Edits to an antibody Fv against a Mesorhizobium LuxR family regulator

The target was a LuxR family transcriptional regulator from Mesorhizobium, possibly one domain of it: MIDEPSERLIEQRIRNRIYEILEILADCDAGVDLVGIKGYFNLFEDFVHRPSIEAGTSALSKDERAIVLEIAEFLEAASETNPDFTKAEFIDSDWPGKIAPAAREARALFLGRGLFSEKVEEVEPGRSAAIAAGR

The starting Fv, numbered sequentially along each chain, with residues marked HC (heavy) or LC (light) to distinguish them from the target's, was: VH: QVQLVQSGAEVKKPGSSVKVSCKASGYTFSDYFMSWVRQAPGQGLEYLGYIFSYLDRTNYNEKFKGRVTITADKSTSTAYMELSSLRSEDTAVYYCARSNLDSVPPTSADVWGQGTMVTVSS VL: DVVMTQSPLSLPVTLGQPASISCRSSQSLLFLNGTQYLNWFQQRPGQSPRRLIYKGSNRDSGVPDRFSGSGSGTDFTLKISRVEAEDVGVYYCMQNLQFPPTFGQGTKLEIK

Modelled complex:
């Protein structure tokens, strides 16, 4: 029987993936070109789990949780306004002016703290992991 | 040894549903996304969607939205794909394939099941 | 969706000779960190697909070193330096940068 990873290790991996998505969200024009309009909206939601964040079990810091949830709210509100945005419609809306700055701020918070190991539990992330993640 | 073992072949009538299972072993089920891909006879591959069982998150190819449902049972390390309102053009081999949590998008499909033939005929 | 175009669709090769398969995407597969979101799969007769190459050029564990992937942006190549009998099958490229992932039409490799 293969042991499952701890919830902590899974949450560390999820935070590292959220960082990569923040790079996509940080430039709405380039981000939409990169992953498509559907990917731009859906990727973040695939990895942001509100119940884990609210329960305090995520690997996000307090400041990281706040801005990640703010970005999730912007993406949800944009999707409710128009669930079928084209790229042109989205770029011409007010949403890039809200999402991109928040994503850049979140990216800076994540990088300043570092990225977690993918293999071992850590209380705090390390600079080696941040370098490996594609600086 | 990593293995994905799928349920057996199915013969279905138009308008019915099919549910294919995919049991994983040899790795930590919740660390991986599970994808579903199909291949009609003599044709190429077509992606259906995925599930991340840790967060119970799914994403579906819009071509199949409304007809496909992907679920997972972590306690048995088993993923499921259900396709409803079957038509003759849904006749295909259906594969599960895992994708690890080391990239975004999470759709690399590194290990595949043996496939499940689903035949839809009157 | 991103369109993936393979050539040739049929590739007869003499044992021991090299083989080369091209794959072209309708848009760039380059991610922000320099990763190419292009994969190569082999499907032997009667079997499920097997991933050979991921992220453009990385061989999966257990894949012989006679297989190599190269290319960038929109143009990619799978090379087999010396074709062996067990290499018979259909080869697919797949992009996984944009959802849904999409496959090329396949290249059938045959021994002659």
């Amino acid at each position: 029987m293969i042991d499952e990873p701890s919830e902590r290790l899974i949450e560390q991996r999820i935070r590292n993936r959220i960082y990569e998505i923040l790079e996509i969200l940080a430039d709405c024009d380039a981000g939409v070109d990169l992953v498509g309009i559907k990917g731009y909206f859906n990727l973040f939601e695939d990895f942001v789990h509100r119940p884990s964040i609210e329960a305090g079990t995520s690997a996000l810091s307090k400041d990281e949780r706040a801005i990640v949830l703010e970005i999730a709210e912007f993406l949800e509100a944009a999707s409710e306004t128009n669930p079928d945005f084209t790229k042109a419609e989205f770029i011409d809306s007010d949403w890039p002016g809200k999402i991109a700055p928040a994503a850049r701020e979140a990216r800076a918070l994540f990088l300043g703290r570092g990225l977690f190991s993918e293999k071992v539990e850590e209380v705090e992330p390390g600079r080696s992991a941040a370098i490996a993640a594609g600086r | 040894q990593v293995q994905l073992v799928q349920s057996g072949a199915e013969v279905k009538k138009p308008g019915s549903s099919v549910k294919v299972s995919c049991k994983a072993s040899g790795y930590t089920f919740s660390d991986y996304f599970m994808s579903w891909v199909r291949q009609a006879p003599g044709q190429g591959l077509e992606y259906l969607g995925y599930i991340f069982s840790y967060l119970d998150r799914t994403n579906y190819n819009e071509k199949f939205k409304g007809r496909v449902t992907i679920t997972a049972d972590k306690s048995t390390s088993t993923a499921y794909m259900e396709l409803s309102s079957l038509r003759s053009e849904d006749t295909a081999v259906y594969y599960c394939a895992r994708s690890n949590l080391d990239s975004v998008p999470p759709t690399s499909a590194d290990v595949w099941g043996q496939g499940t033939m689903v035949t839809v005929s009157s | 969706d991103v369109v993936m175009t393979q050539s040739p669709l049929s590739l007869p090769v003499t044992l021991g000779q090299p083989a080369s398969i091209s794959c072209r995407s309708s848009q760039s597969l380059l991610f922000l960190n320099g990763t190419q979101y292009l994969n190569w799969f082999q499907q032997r007769p009667g079997q499920s697909p097997r991933r050979l190459i991921y992220k453009g050029s990385n061989r999966d564990s257990g894949v012989p070193d006679r297989f190599s992937g190269s290319g960038s942006g929109t143009d990619f190549t799978l090379k087999i330096s010396r074709v062996e009998a067990e290499d018979v099958g259909v080869y697919y490229c797949m992009q996984n940068l944009q959802f849904p992932p999409t496959f090329g039409q396949g290249t059938k490799l045959e021994i002659k």

All structures and binding changes described here were computed predictions, not experimental observations.

Trial 1 changed HC Phe33 to Val, LC Leu97 to Tyr and LC Gln98 to His. The phenylalanine had touched target Phe47 and the leucine Leu34, while the glutamine hydrogen-bonded to the backbone of Asp33 and Leu34. For this variant, predicted binding strength shrank sharply. No reliable pose emerged to explain why, and the starting design remained the reference.

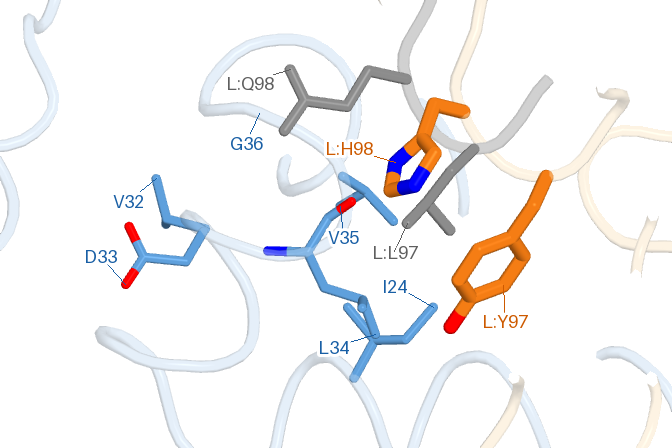
LC Gln98 to His and LC Leu97 to Tyr near Asp33, Leu34 and Val35, with old side chains gray, new ones orange and target residues blue. Here and below, any dashes link polar atoms that lie close in one sampled model; the discussion ignores those that don't recur across predictions.

Trial 2 changed HC Tyr50 to Phe, HC Tyr54 to Thr and HC Leu101 to Phe. The first tyrosine had hydrogen-bonded to target Asp46, the second had covered Glu7, Ile10, Glu11 and Ile14, and the leucine had met Arg17 and Phe47. The modelled binder underperformed the reference. HC Phe101 gained packing, but this probably could not offset the lost Asp46 hydrogen bond and a threonine too short for steady contact.

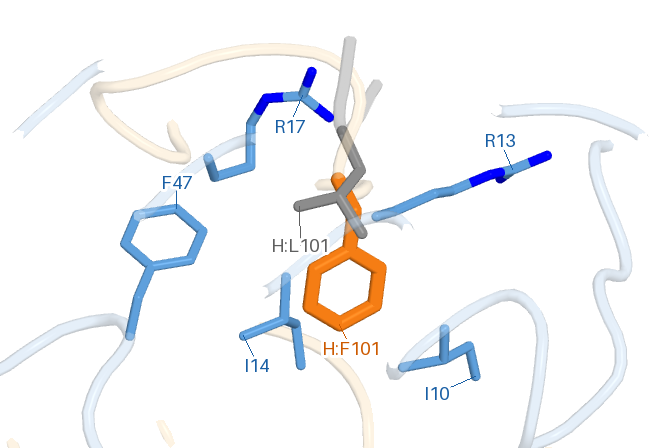
HC Leu101 to Phe near Ile10, Arg13, Ile14 and Phe47.

Trial 3 changed HC Arg57 to Lys and HC Leu101 to Gln, replacing a salt-bridge partner of target Asp46 and a neighbor of Phe47. In the model, the edits appeared to leave the binder worse at binding. The lysine touched only Glu45, and the glutamine traded Phe47 for Ile10, suggesting that a polar amide suited this hydrophobic patch poorly.

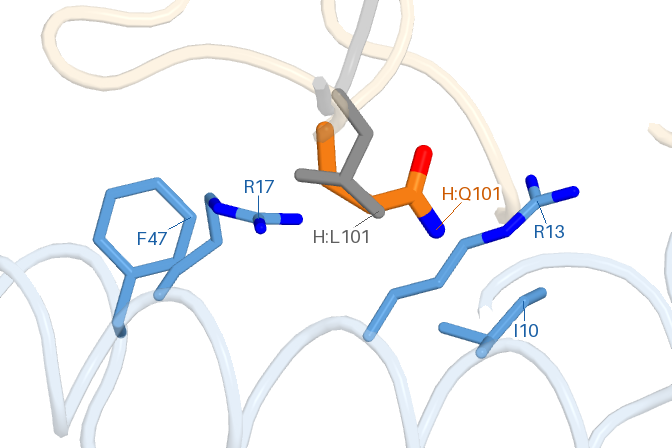
HC Leu101 to Gln near Ile10, Arg17 and Phe47.

Trial 4 changed HC Phe33 to Tyr, HC Val104 to Gly and LC Phe31 to Tyr. The valine had touched target Arg17, Ile21, Leu43 and Phe47, and the rings Phe47, Ile24 and Leu34. Predicted binding weakened. Both tyrosines kept the ring contacts, whereas glycine offered only a backbone hydrogen bond to Glu20, making lost hydrophobic packing the likely cause.

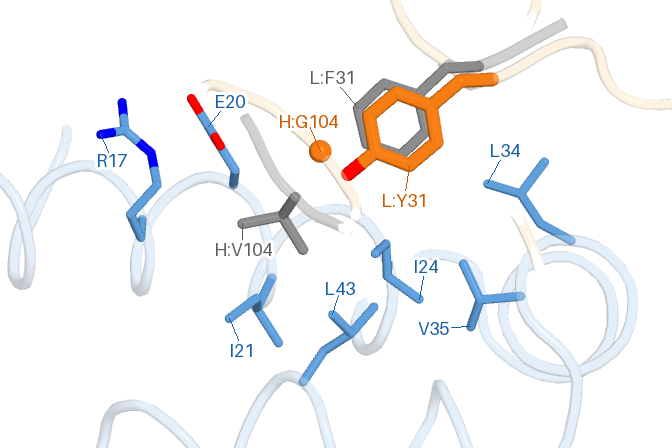
HC Val104 to Gly and LC Phe31 to Tyr near Glu20, Ile21, Ile24 and Leu34.

Trial 5 changed HC Asp31 to Ser, HC Phe52 to Leu and HC Arg57 to Gly. These had respectively touched target Pro5, grazed Ile14 and Asp46, and engaged Glu45 and Asp46. The modelled binder performed like the reference. The serine met Ile10 and the other two made little contact, so the arginine's salt bridge seemed dispensable.

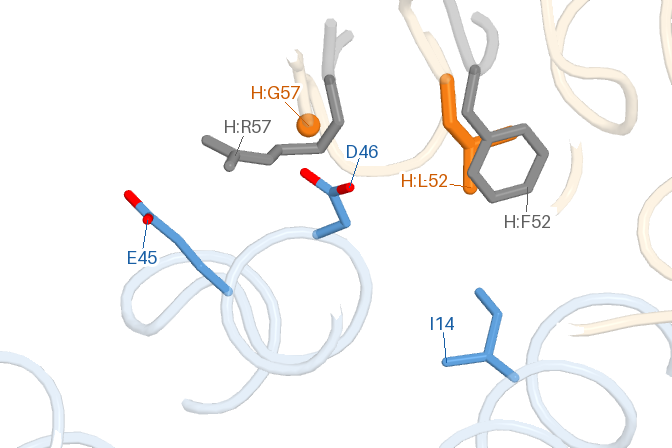
HC Arg57 to Gly and HC Phe52 to Leu near Ile14, Glu45 and Asp46.

Trial 6 changed HC Ser30 to Val and HC Asp31 to Val in CDR-H1. Only the aspartate had steadily touched the target, at Pro5. In the model, binding appeared no better or worse. HC Val31 added Ile10, a gain perhaps offset by loss of the salt bridge between HC Glu62 and target Lys38.

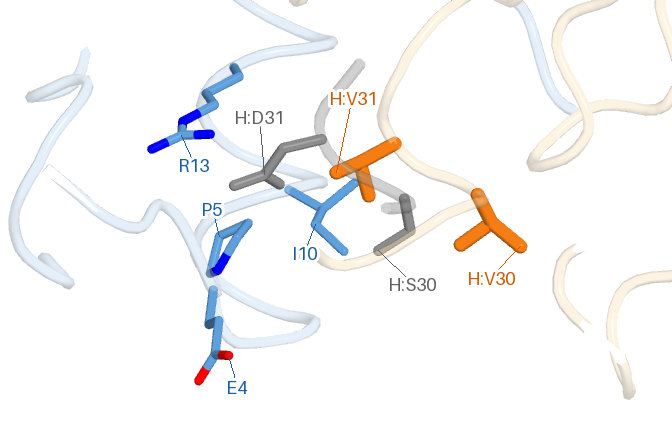
HC Asp31 to Val and HC Ser30 to Val near Pro5 and Ile10.

Trial 7 changed HC Val104 to Ile, HC Pro105 to Ser and LC Leu32 to Tyr. Both CDR-H3 residues had touched target Leu43, and the leucine Glu23 and Leu34. Predicted binding strength grew, and this variant became the reference. The isoleucine lay against Glu20 and Ile21, while the serine made no lasting contact. The tyrosine added Ile24 and a hydrogen bond to Asp27, plausibly because a hydroxyl-bearing ring suited this partly hydrophobic, partly acidic surface.

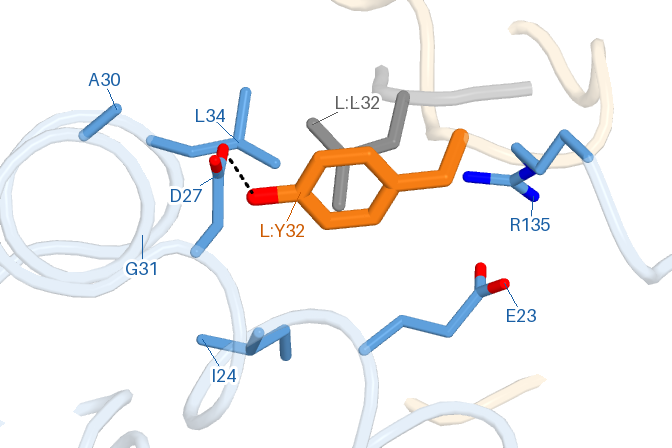
LC Leu32 to Tyr near Glu23, Ile24, Asp27 and Leu34.

Trial 8 changed HC Tyr32 to Phe, HC Arg57 to Ser and LC Tyr32 to Asn. Their polar partners had included target Asp3, Asp46 and Asp27, respectively. The modelled binder fell far below the reference. All three replacements made little or no contact, and since the arginine had seemed dispensable, the lost tyrosines probably mattered more.

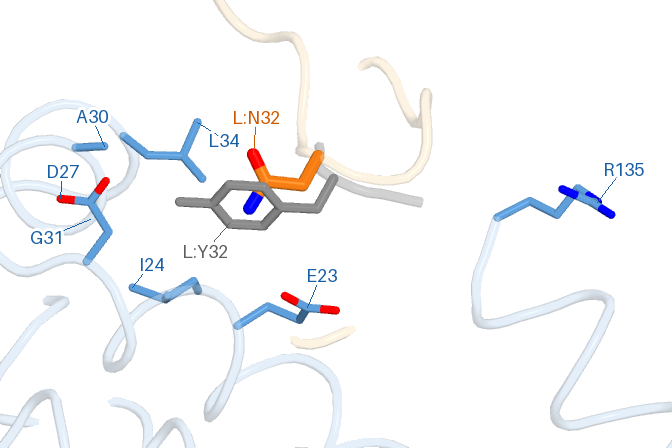
LC Tyr32 to Asn near Glu23, Ile24, Asp27 and Leu34.

Trial 9 changed HC Ser103 to Tyr, LC Tyr32 to His and LC Phe99 to Asp. Of the old residues, only the tyrosine had made substantial contact, spanning target Glu23, Ile24, Asp27 and Leu34. In the model, binding appeared worse. The aspartate reached Lys38 and Asn42. The histidine kept the Asp27 hydrogen bond but lost Ile24 and Leu34, suggesting that the bond could not substitute for hydrophobic coverage.

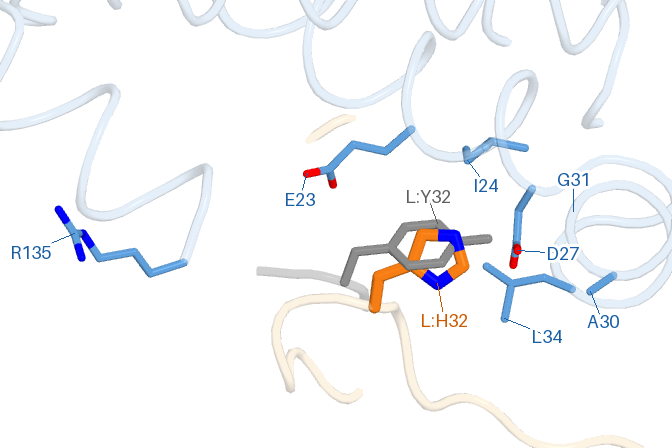
LC Tyr32 to His near Glu23, Ile24, Asp27 and Leu34.

Trial 10 changed HC Leu55 to Gly and HC Arg57 to Thr in CDR-H2. The leucine had rested on target Phe47 and His49, and the arginine on Glu45 and Asp46. Predicted binding strength dropped steeply. The pose shifted, with the threonine meeting Asn42, Leu43 and Asp46 and the glycine only skimming Asp46. The leucine may have been a hydrophobic anchor.

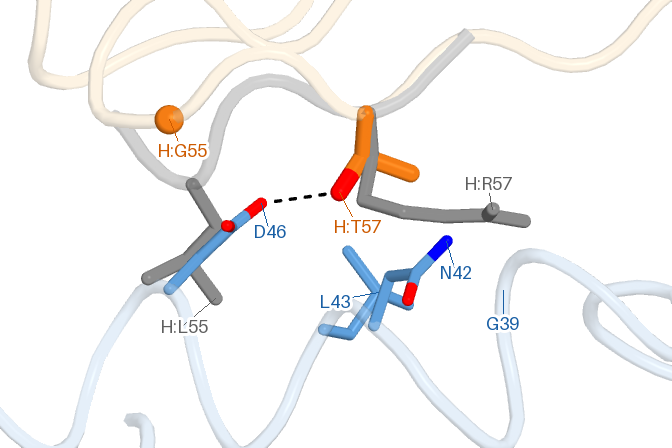
HC Arg57 to Thr and HC Leu55 to Gly near Asn42, Leu43 and Asp46, with the old binder overlaid on the new pose.

Trial 11 changed HC Arg57 to Gly, LC Phe31 to Tyr and LC Tyr32 to Lys. The arginine had paired with target Glu45 and Asp46, and both rings had covered Ile24 and Leu34. The modelled binder greatly underperformed the reference. It adopted a different pose, with both new LC residues near Glu11 and His49, possibly because lysine could not replace the ring's packing.

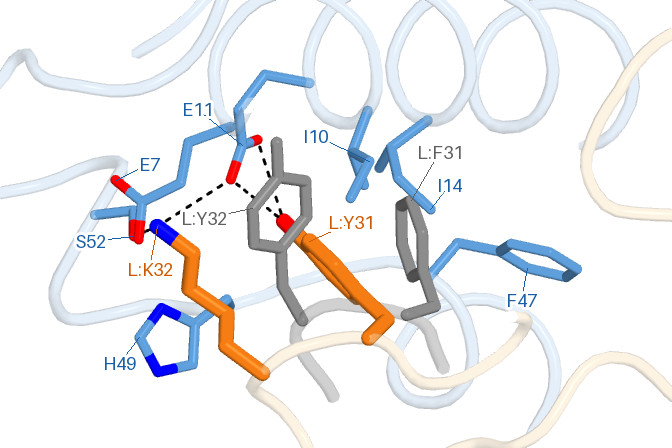
LC Tyr32 to Lys and LC Phe31 to Tyr near Glu11, His49 and Ser52, with the old binder overlaid on the new pose.

Trial 12 changed HC Tyr32 to Phe, LC Tyr32 to Phe and LC Asn33 to Pro. The tyrosines had hydrogen-bonded to target Asp3 and Asp27, and the asparagine had grazed Glu20 and Arg135. In the model, the edits appeared to weaken binding. HC Phe32 touched Pro5, LC Phe32 moved toward Tyr19 and Glu20, and the proline met Ala133. Either the missing hydroxyls or a proline-constrained loop could have been responsible.

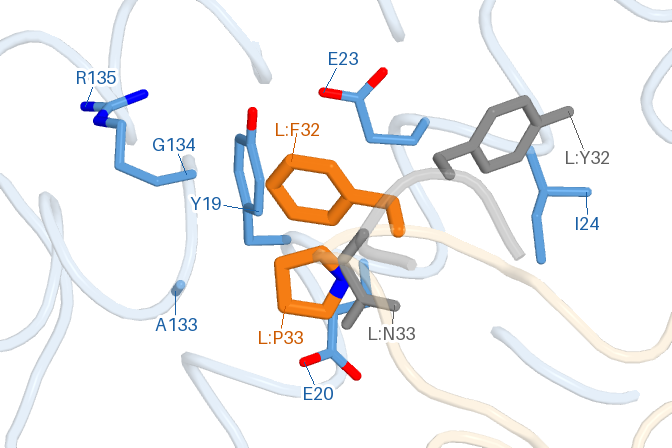
LC Tyr32 to Phe and LC Asn33 to Pro near Tyr19, Glu20, Glu23 and Ala133.

Trial 13 changed HC Asp31 to Tyr and HC Arg57 to Leu. The aspartate had touched target Ile10, and the arginine Glu45 and Asp46. Predicted binding strengthened, and this variant became the reference. The tyrosine spread across Pro5, Ser6, Glu7 and Ile10, while the leucine lay against Asp46. Exchanging a negative charge for a broad ring probably suited the target's acidic N-terminal stretch.

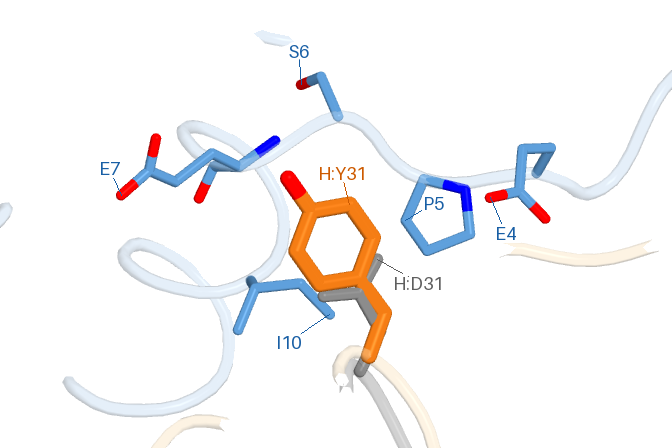
HC Asp31 to Tyr near Pro5, Ser6, Glu7 and Ile10.

Trial 14 changed LC Asn33 to Thr and LC Lys55 to Tyr. The asparagine had brushed target Glu20, and the lysine had lacked a stable partner. The modelled binder matched the reference. Contacts were unchanged, suggesting that both positions were peripheral.

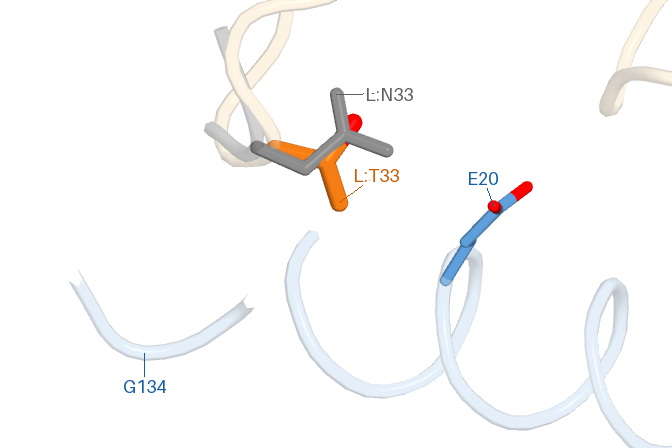
LC Asn33 to Thr near Glu20 and Gly134.

Trial 15 changed HC Tyr32 to Val, HC Leu101 to Ser and LC Phe31 to Ser. Their target contacts had included Asp3, Phe47 and Ile24, respectively. In the model, binding appeared far worse. The smaller residues offered little beyond a backbone hydrogen bond from HC Ser101 to Arg17, so packing lost across three loops was the likely cause.

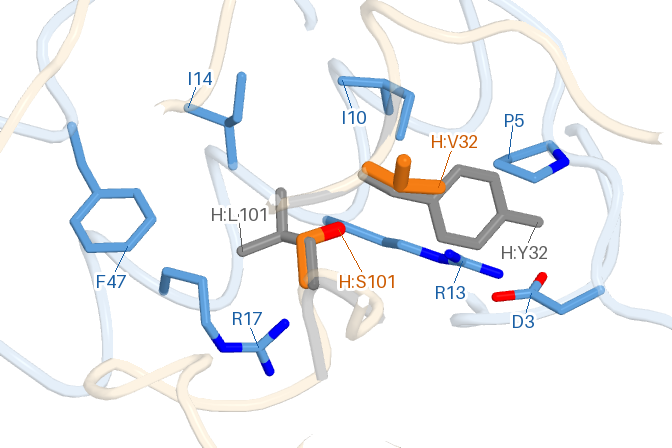
HC Leu101 to Ser and HC Tyr32 to Val near Asp3, Pro5, Arg17 and Phe47.

Trial 16 changed HC Tyr27 to Lys and HC Tyr54 to Arg. The former had grazed target Glu4, while the latter had covered Ile10 and Ile14 and hydrogen-bonded to Glu7 and Glu11. Predicted binding strength shrank greatly. The lysine still grazed Glu4. The arginine formed a salt bridge with Glu11 but left the isoleucines for His49 and Ser52, suggesting that charge pairing could not replace the ring.

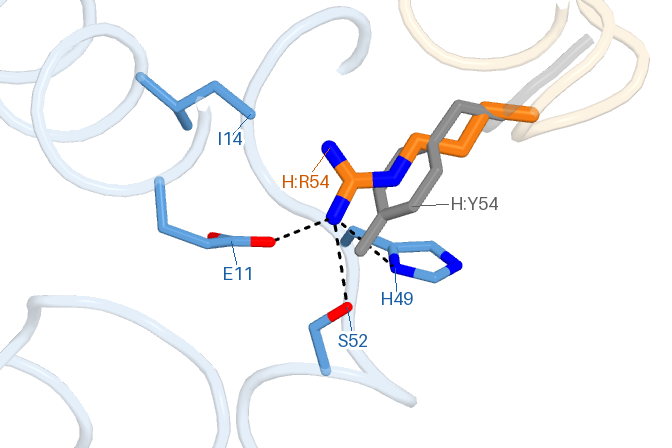
HC Tyr54 to Arg near Glu11, His49 and Ser52, with the old binder overlaid on the new pose.

Trial 17 changed HC Tyr31 to Leu, HC Asp102 to Ser and LC Phe31 to Leu. The tyrosine had covered target Pro5 through Glu7 and Ile10, the aspartate had brushed Arg17, and the phenylalanine had touched Glu20, Ile24 and Leu34. The modelled binder performed like the reference, which was retained. HC Leu31 kept Ser6, Glu7 and Ile10, and LC Leu31 kept Ile24, apparently preserving enough packing.

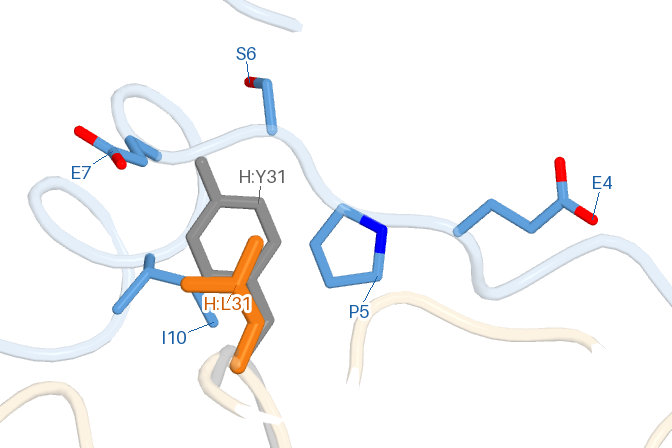
HC Tyr31 to Leu near Pro5, Ser6, Glu7 and Ile10.

The best design combined the edits of trials 7 and 13 and was predicted to bind far better than the start: VH: QVQLVQSGAEVKKPGSSVKVSCKASGYTFSYYFMSWVRQAPGQGLEYLGYIFSYLDLTNYNEKFKGRVTITADKSTSTAYMELSSLRSEDTAVYYCARSNLDSISPTSADVWGQGTMVTVSS VL: DVVMTQSPLSLPVTLGQPASISCRSSQSLLFYNGTQYLNWFQQRPGQSPRRLIYKGSNRDSGVPDRFSGSGSGTDFTLKISRVEAEDVGVYYCMQNLQFPPTFGQGTKLEIK

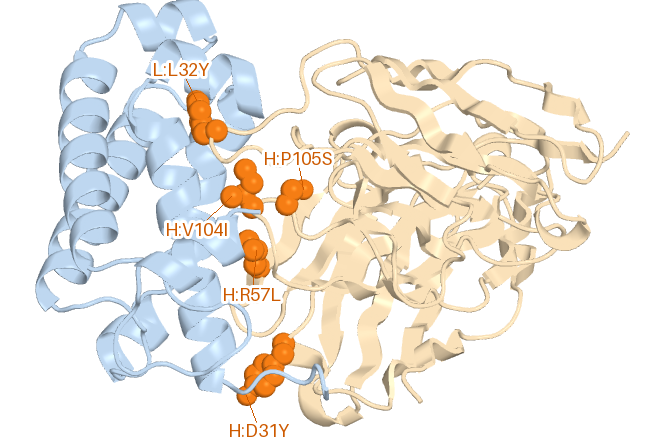
The final complex, with the target pale blue, the binder pale orange and side chains differing from the start as orange spheres.

Because edits always came in groups, individual preferences remained inferences. The predictions favored broad packing, with tyrosines where hydrophobic and acidic target residues adjoined: HC Tyr31 and HC Tyr32 along the N-terminal stretch, HC Tyr54 over Ile10, Glu11 and Ile14, and LC Tyr32 over Glu23, Ile24 and Leu34. They also favored hydrophobic side chains around Phe47 (HC Phe33, HC Leu55 and HC Leu101), at Ile21 (HC Ile104) and at Ile24 (LC Phe31), with LC Leu97 and LC Gln98 retained beside Leu34. Leucine was tolerated at position 31 of both chains, and HC position 57 needed no positive charge. The predictions argued against replacing the packing residues with small, polar or charged ones, even when a hydrogen bond or salt bridge resulted.